# Minibinder substitutions against a Staphylococcus epidermidis relaxase

Target, a relaxase/mobilization nuclease domain-containing protein: MPTLQVSRTYNIQKSIDYVTSEKAHYNHEQTEGKRVQWASGVNVPITNKTAFMSKMHIREVQKEYGKDKGYVQGYSIIQGFGADEIDPKGGVDSRNKAHDLGLQFAQQVYGENNQAIVVTQCDGKSGLWHNHIISNAVGLDGKSQ

Starting binder, 66 residues: RRPPRVAAVPVRLDDGSSLVFVAVRLDPREPFFFVGYQFPDGSSRSIDPAELRRARREARRRFRRL

This is the structural model for those sequences.
Amino acid sequence: MPTLQVSRTYNIQKSIDYVTSEKAHYNHEQTEGKRVQWASGVNVPITNKTAFMSKMHIREVQKEYGKDKGYVQGYSIIQGFGADEIDPKGGVDSRNKAHDLGLQFAQQVYGENNQAIVVTQCDGKSGLWHNHIISNAVGLDGKSQ
Amino acid sequence: RRPPRVAAVPVRLDDGSSLVFVAVRLDPREPFFFVGYQFPDGSSRSIDPAELRRARREARRRFRRL
């Protein structure tokens, strides 16, 4: 069963920048040096090359409801897959599986009322697949999570 | 600062499959915060809303007892 680690983020812009940086930490041969293997948005646009639009839309919602300076700006979920769940050396098929599972989870949790991004990576020392799922604490209707 | 405590509660669905609800307590003085659910294979596919509501209610009762 996939692992889930959850934390608060007090600077969601910086959190998004960290998970969407272009340079892989480790596992350079399999990642071809790229940290982001695939990216999708829930209620926001994002591409594999830039998070600029997702960051802009997230900030716009926070400002619209006067919550751009709140204590908690968002939540970060790390969804990790063991080697027996998703083959760390399975290439595009493994990436697609990891990403599809991450997007399903984010849609289930956030699709009704929140913005989130799903970023699939395997650039850790272990080479294991994982998703970063970062969500706006401020919902599309202005209610905090 | 203490690390978050993660809890998982399996609930049986009408078709016999096991749906695992996940919650986190970010501060020991707060109730568990619901994170979501997933099947053992990691999917979070759509479930009949009435069945999901019943399953979530059961999971919430069990989280409160933790």

The target site spans the N-terminal segment from Met1 to Arg8, strand residues Tyr75, Ile77 and Gln79, loop residues Phe81 and Glu85, and a helical surface from Lys97 to Tyr110. Nothing here is measured: all structures and outcomes are computed predictions.

Each design is compared with its parent, the best design so far. The starting binder has no reliably predicted position on the target. Residues belong to the binder unless marked as the target's.

Design 1. If p.Val35Leu and p.Gly42Ala are tested together, they should come out far ahead of the parent. The binder now settles into place, with Leu35 in strand 3 against target Val109. Loop residue Ala42 meets target Pro2, Phe81 and Glu85, and its backbone hydrogen-bonds to target Lys97. The added nonpolar surface plausibly helps, though neither substitution can be credited alone. Both are kept.

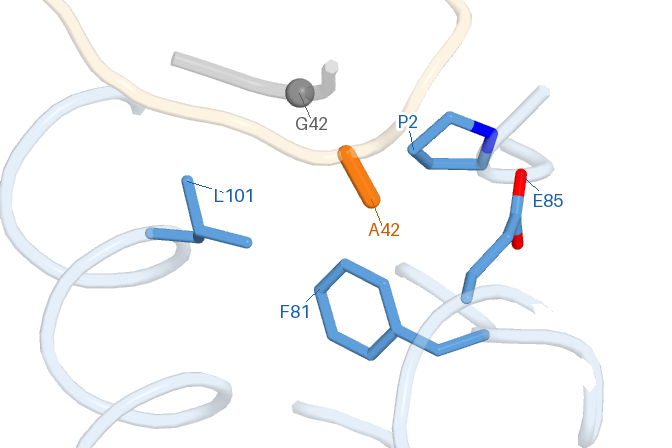
The p.Gly42Ala site, with the old residue in gray, the new in orange and target Pro2, Phe81, Glu85 and Leu101 in blue. Dashes in these pictures mark polar contacts in a single prediction; some don't hold up in repeat predictions, and the text doesn't count them.

Design 2. With p.Pro40Val introduced, predicted affinity falls. Loop residue Pro40 rests against target Met1 and shares a backbone hydrogen bond with it, whereas valine only grazes target Met1, Pro2 and Glu85. Gln38 also leaves target Phe105, so the branched side chain may shift the loop. The parent stays.

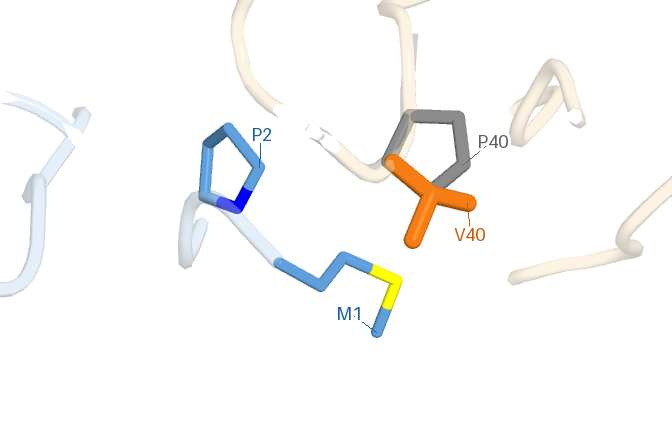
The p.Pro40Val site with target Met1 and Pro2.

Design 3. Assuming the binder acquires p.Ala8Thr, the complex is expected to be more stable. Ala8, in strand 1, has no lasting target contact, and threonine only brushes target Met1. Elsewhere, Leu26 gains packing against target Val6 and Arg8 but loses its backbone hydrogen bond to the latter, while Pro4 and Val6 loosen from target Ser7 and Val6, respectively. The benefit may be indirect. Thr8 is kept.

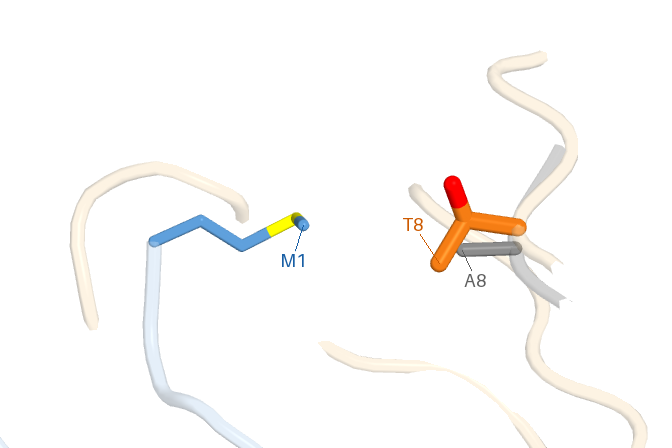
The p.Ala8Thr site with target Met1.

Design 4. The binder is changed by p.Pro4His and p.Glu30Asp, and the predicted result is impaired binding. Both lie in loops. His4 hydrogen-bonds to the backbone of target Val6, which proline only skims, but Asp30 loses glutamate's salt bridge to target Arg8. The shorter acid probably cannot reach, though either substitution could cause the decline. Neither is kept.

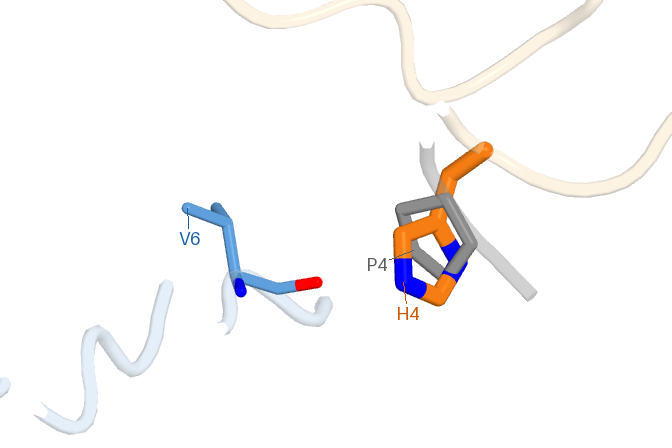
The p.Pro4His site with target Val6.

Design 5. Relative to the parent, p.Pro4Ala is predicted to favor complex formation. Both residues make only marginal contact with target Val6, so the contacts do not explain the gain. Replacing proline frees the backbone and supplies an amide hydrogen, which might ease pairing with the target strand. Ala4 is carried forward.

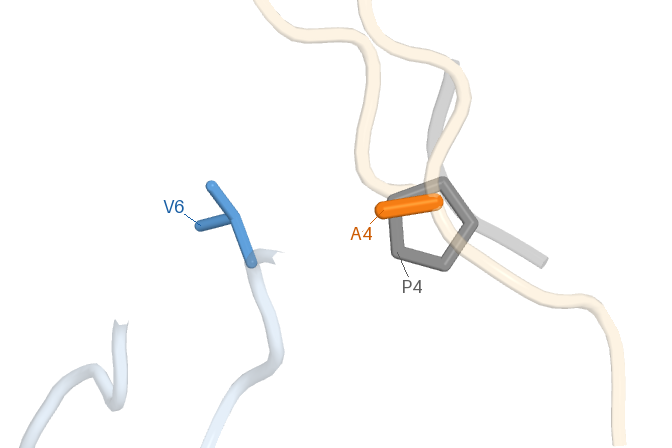
The p.Pro4Ala site with target Val6.

Design 6. Our model suggests that p.Val22Ala has little effect on recognition of the target. The smaller side chain in strand 2 gives up most of valine's contact with target Leu4. Among other shifts, Glu30 loses its salt bridge, while binder Val6 gains packing against target Val6, so losses and gains may balance. The parent stays.

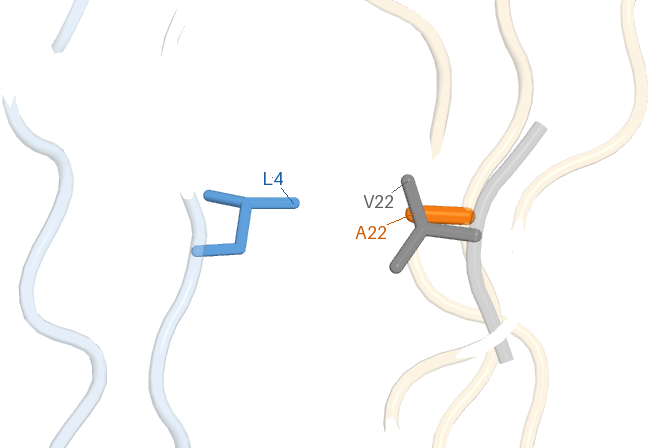
The p.Val22Ala site with target Leu4.

Design 7. If p.Tyr37Ser and p.Gln38Phe are tested together, they should come out far behind the parent. In the parent's strand 3, Tyr37 lies against target Gln108 and hydrogen-bonds to it through the backbone. Gln38 nestles among target Pro2, Leu4 and Phe105, hydrogen-bonding to target Gln79 and the target Pro2 backbone. With both replaced, the binder can no longer be placed reliably. The pair is dropped.

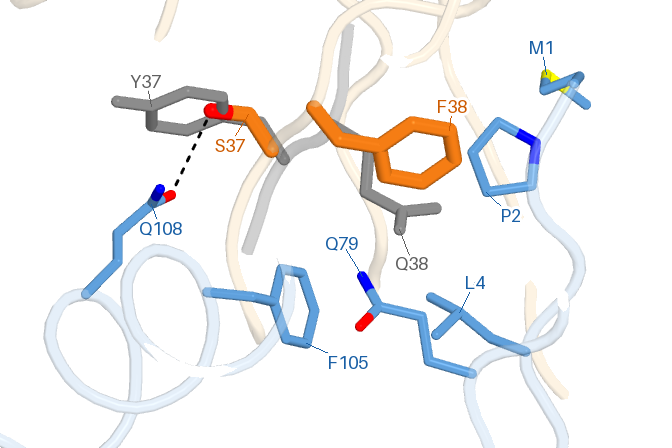
The p.Tyr37Ser and p.Gln38Phe sites with target Met1, Pro2, Leu4, Gln79, Phe105 and Gln108.

Design 8. With p.Gln38Phe introduced alone, predicted affinity falls sharply. The ring contacts target Met1, Pro2 and Leu4, but both of glutamine's hydrogen bonds disappear, as does its packing against target Phe105. This largely nonpolar pocket apparently needs a side chain that also satisfies its polar groups. Gln38 stays.

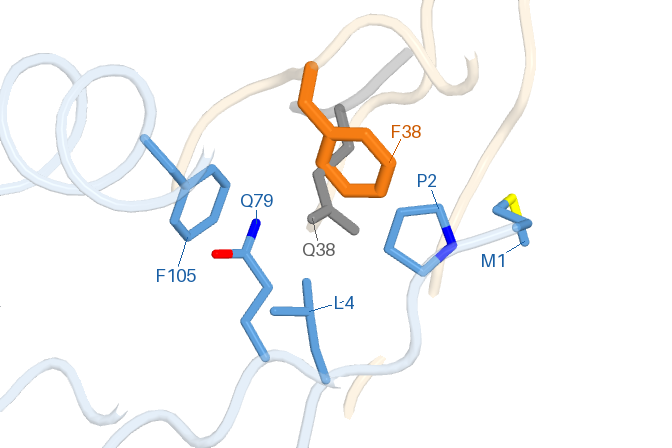
The p.Gln38Phe site with target Met1, Pro2, Leu4, Gln79 and Phe105.

Design 9. Assuming the binder acquires p.Ala42Gln, the complex is expected to be much less stable. Glutamine retains contact with target Pro2 and Glu85, hydrogen-bonds to the latter and reaches target Leu101. However, the backbone hydrogen bonds from position 42 to target Lys97 and from Pro40 to target Met1 vanish. The extra bulk probably displaces the loop. Ala42 stays.

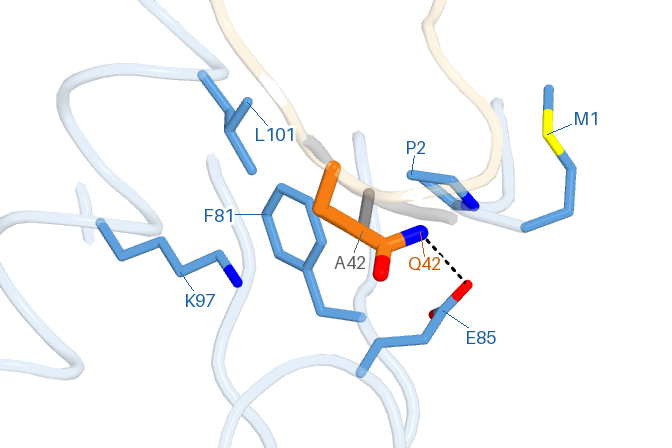
The p.Ala42Gln site with target Met1, Pro2, Phe81, Glu85, Lys97 and Leu101.

Design 10. The binder is changed by p.Val6Trp, and the predicted result is severely impaired binding. Valine in strand 1 lightly touches target Leu4, whereas tryptophan leaves the complex without a dependable arrangement. The large indole may crowd the interface or disturb the binder's sheet. It is discarded.

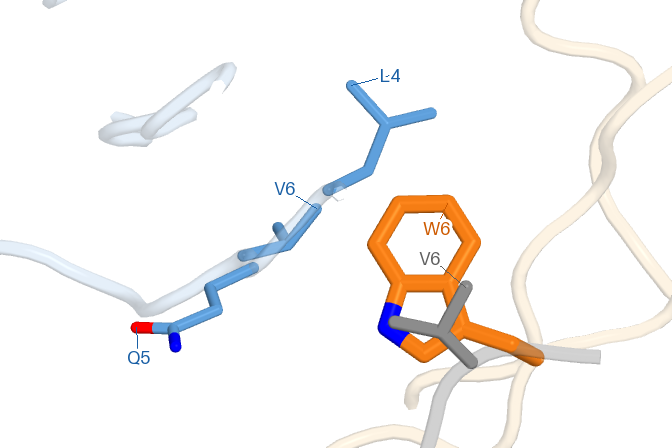
The p.Val6Trp site with target Leu4, Gln5 and Val6.

Design 11. Relative to the parent, p.Pro3Arg with p.Leu26Phe is predicted to favor complex formation. Both are loop positions. Arg3 skims target Gln5, Val6 and Ser7, where proline has no lasting contact. Phe26 keeps leucine's contacts with target Arg8 and Tyr75, both suitable partners for a ring, and trades target Val6 for Ser7. Arg2 gains a backbone pairing with target Arg8, which may help offset losing the Glu30 salt bridge and the Pro40 hydrogen bond. Both substitutions are kept, their separate effects unknown.

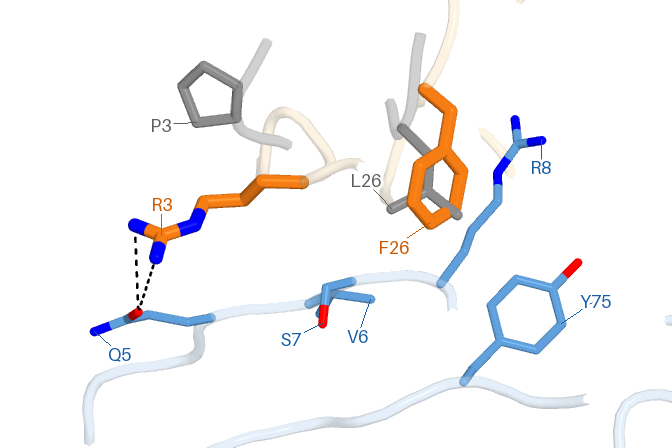
The p.Pro3Arg and p.Leu26Phe sites with target Gln5, Val6, Ser7, Arg8 and Tyr75.

Design 12. Our model suggests that p.Pro40Ala leaves recognition about the same. In this parent, proline only grazes target Met1, Pro2 and Glu85, and alanine does likewise. Unlike in design 2, there is no hydrogen bond to lose and the replacement is small, either of which could explain the tolerance. Pro40 stays.

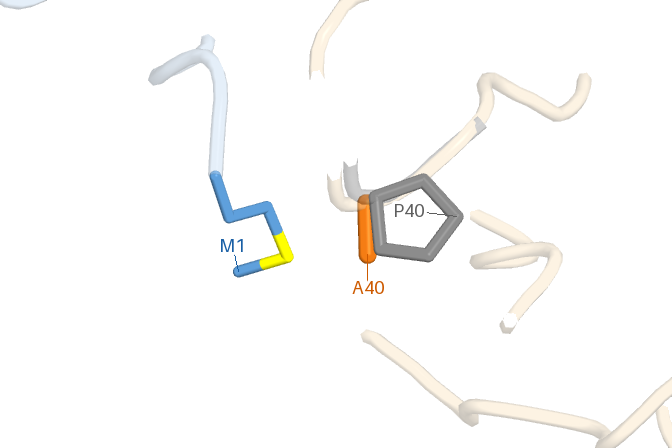
The p.Pro40Ala site with target Met1.

Design 13. If p.Gly36Ser is tested, it should come out far behind the parent. Glycine in strand 3 sits lightly against target Phe105, Gln108 and Val109. Serine presses on the first two and hydrogen-bonds to target Gln108, but Tyr37 loses its own bond to that residue and Leu35 leaves target Ile77. Even a small side chain seems to wedge the strand away from the helix. Gly36 stays.

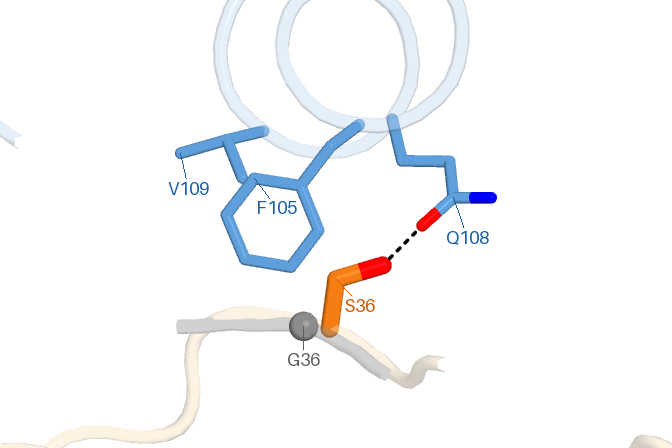
The p.Gly36Ser site with target Phe105, Gln108 and Val109.

Design 14. With p.Tyr37Phe and p.Ser44Val introduced, predicted affinity falls. Phe37 preserves tyrosine's packing and backbone hydrogen bond with target Gln108. Loop residue Ser44 only brushes target Leu101 and Gln104, while valine sits firmly against that leucine. These contacts do not explain the decline. Neither substitution is kept.

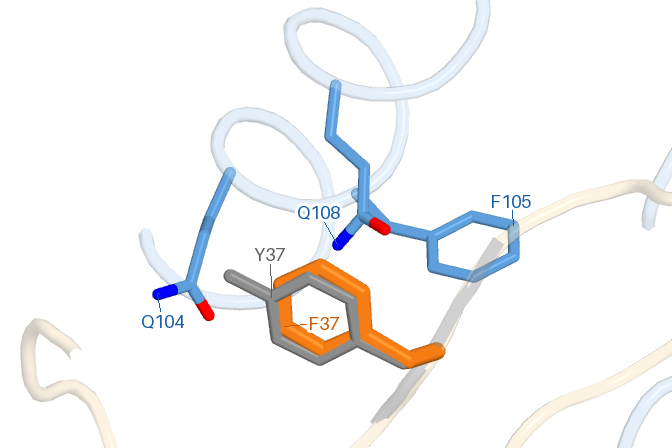
The p.Tyr37Phe site with target Gln104, Phe105 and Gln108.

Design 15. Assuming the binder acquires p.Leu35Ile and p.Ala42Tyr, the complex is expected to be much less stable. Ile35 keeps target Phe105 but loses target Ile77 and Val109. Tyr42 spreads further than alanine, hydrogen-bonding to target Glu85 and the target Met1 backbone, while Gln38 loses its bond to target Pro2 and its packing against target Leu4. Altered branching at 35, crowding at 42 or both may be responsible. The parent stays.

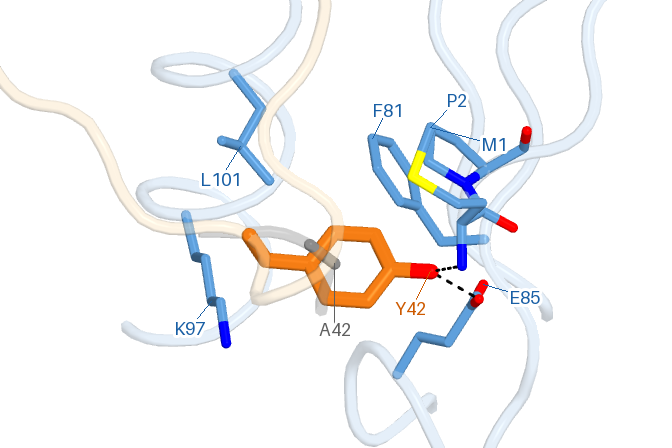
The p.Ala42Tyr site with target Met1, Pro2, Phe81, Glu85, Lys97 and Leu101.

Design 16. The binder is changed by p.Tyr37Phe alone, with essentially no net effect on predicted binding. Packing and the backbone hydrogen bond with target Gln108 persist, so the hydroxyl appears dispensable. This points to p.Ser44Val as the liability in design 14. Tyr37 stays.

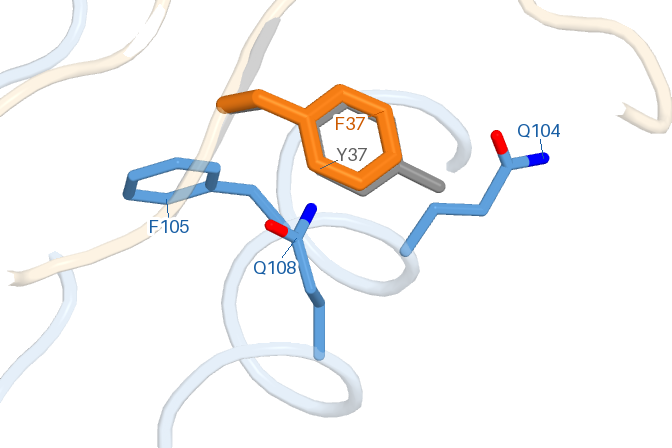
The p.Tyr37Phe site with target Gln104, Phe105 and Gln108.

The best overall is design 11, carrying p.Pro3Arg, p.Pro4Ala, p.Ala8Thr, p.Leu26Phe, p.Val35Leu and p.Gly42Ala. Its interface is confidently modelled, and it is predicted to bind far better than the starting binder.

Final binder: RRRARVATVPVRLDDGSSLVFVAVRFDPREPFFFLGYQFPDASSRSIDPAELRRARREARRRFRRL

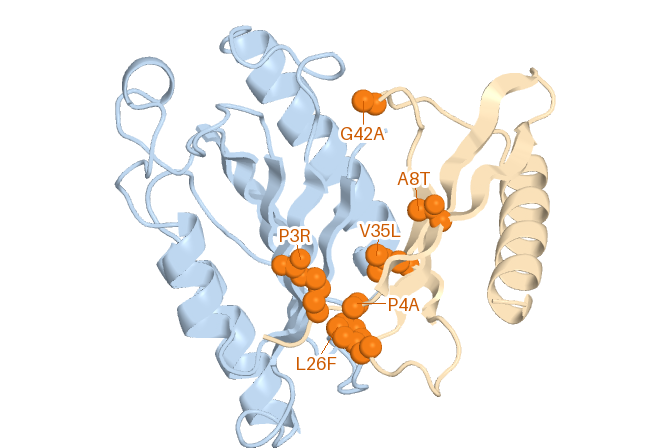
The final complex, with the target pale blue, the binder pale orange and side chains that differ from the start as orange spheres.

The predictions favor an interface centered on strand 3: leucine at 35 against target Ile77, Phe105 and Val109, glycine at 36, an aromatic ring at 37 beside target Gln108, and glutamine at 38 hydrogen-bonding to target Pro2 and Gln79. A small alanine suits position 42. Along the target's N-terminal segment, Arg2 and Ala4 pair through the backbone with target Arg8 and Val6, valines at 6, 20, 22 and 24 supply nonpolar contact, and Phe26 lies against target Ser7, Arg8 and Tyr75. Alanine is tolerated at 22 and 40. The predictions disfavor bulk at 6 or 42, a side chain at 36, a nonpolar ring at 38 and valine at 40 or 44, even where the replacement adds contacts of its own.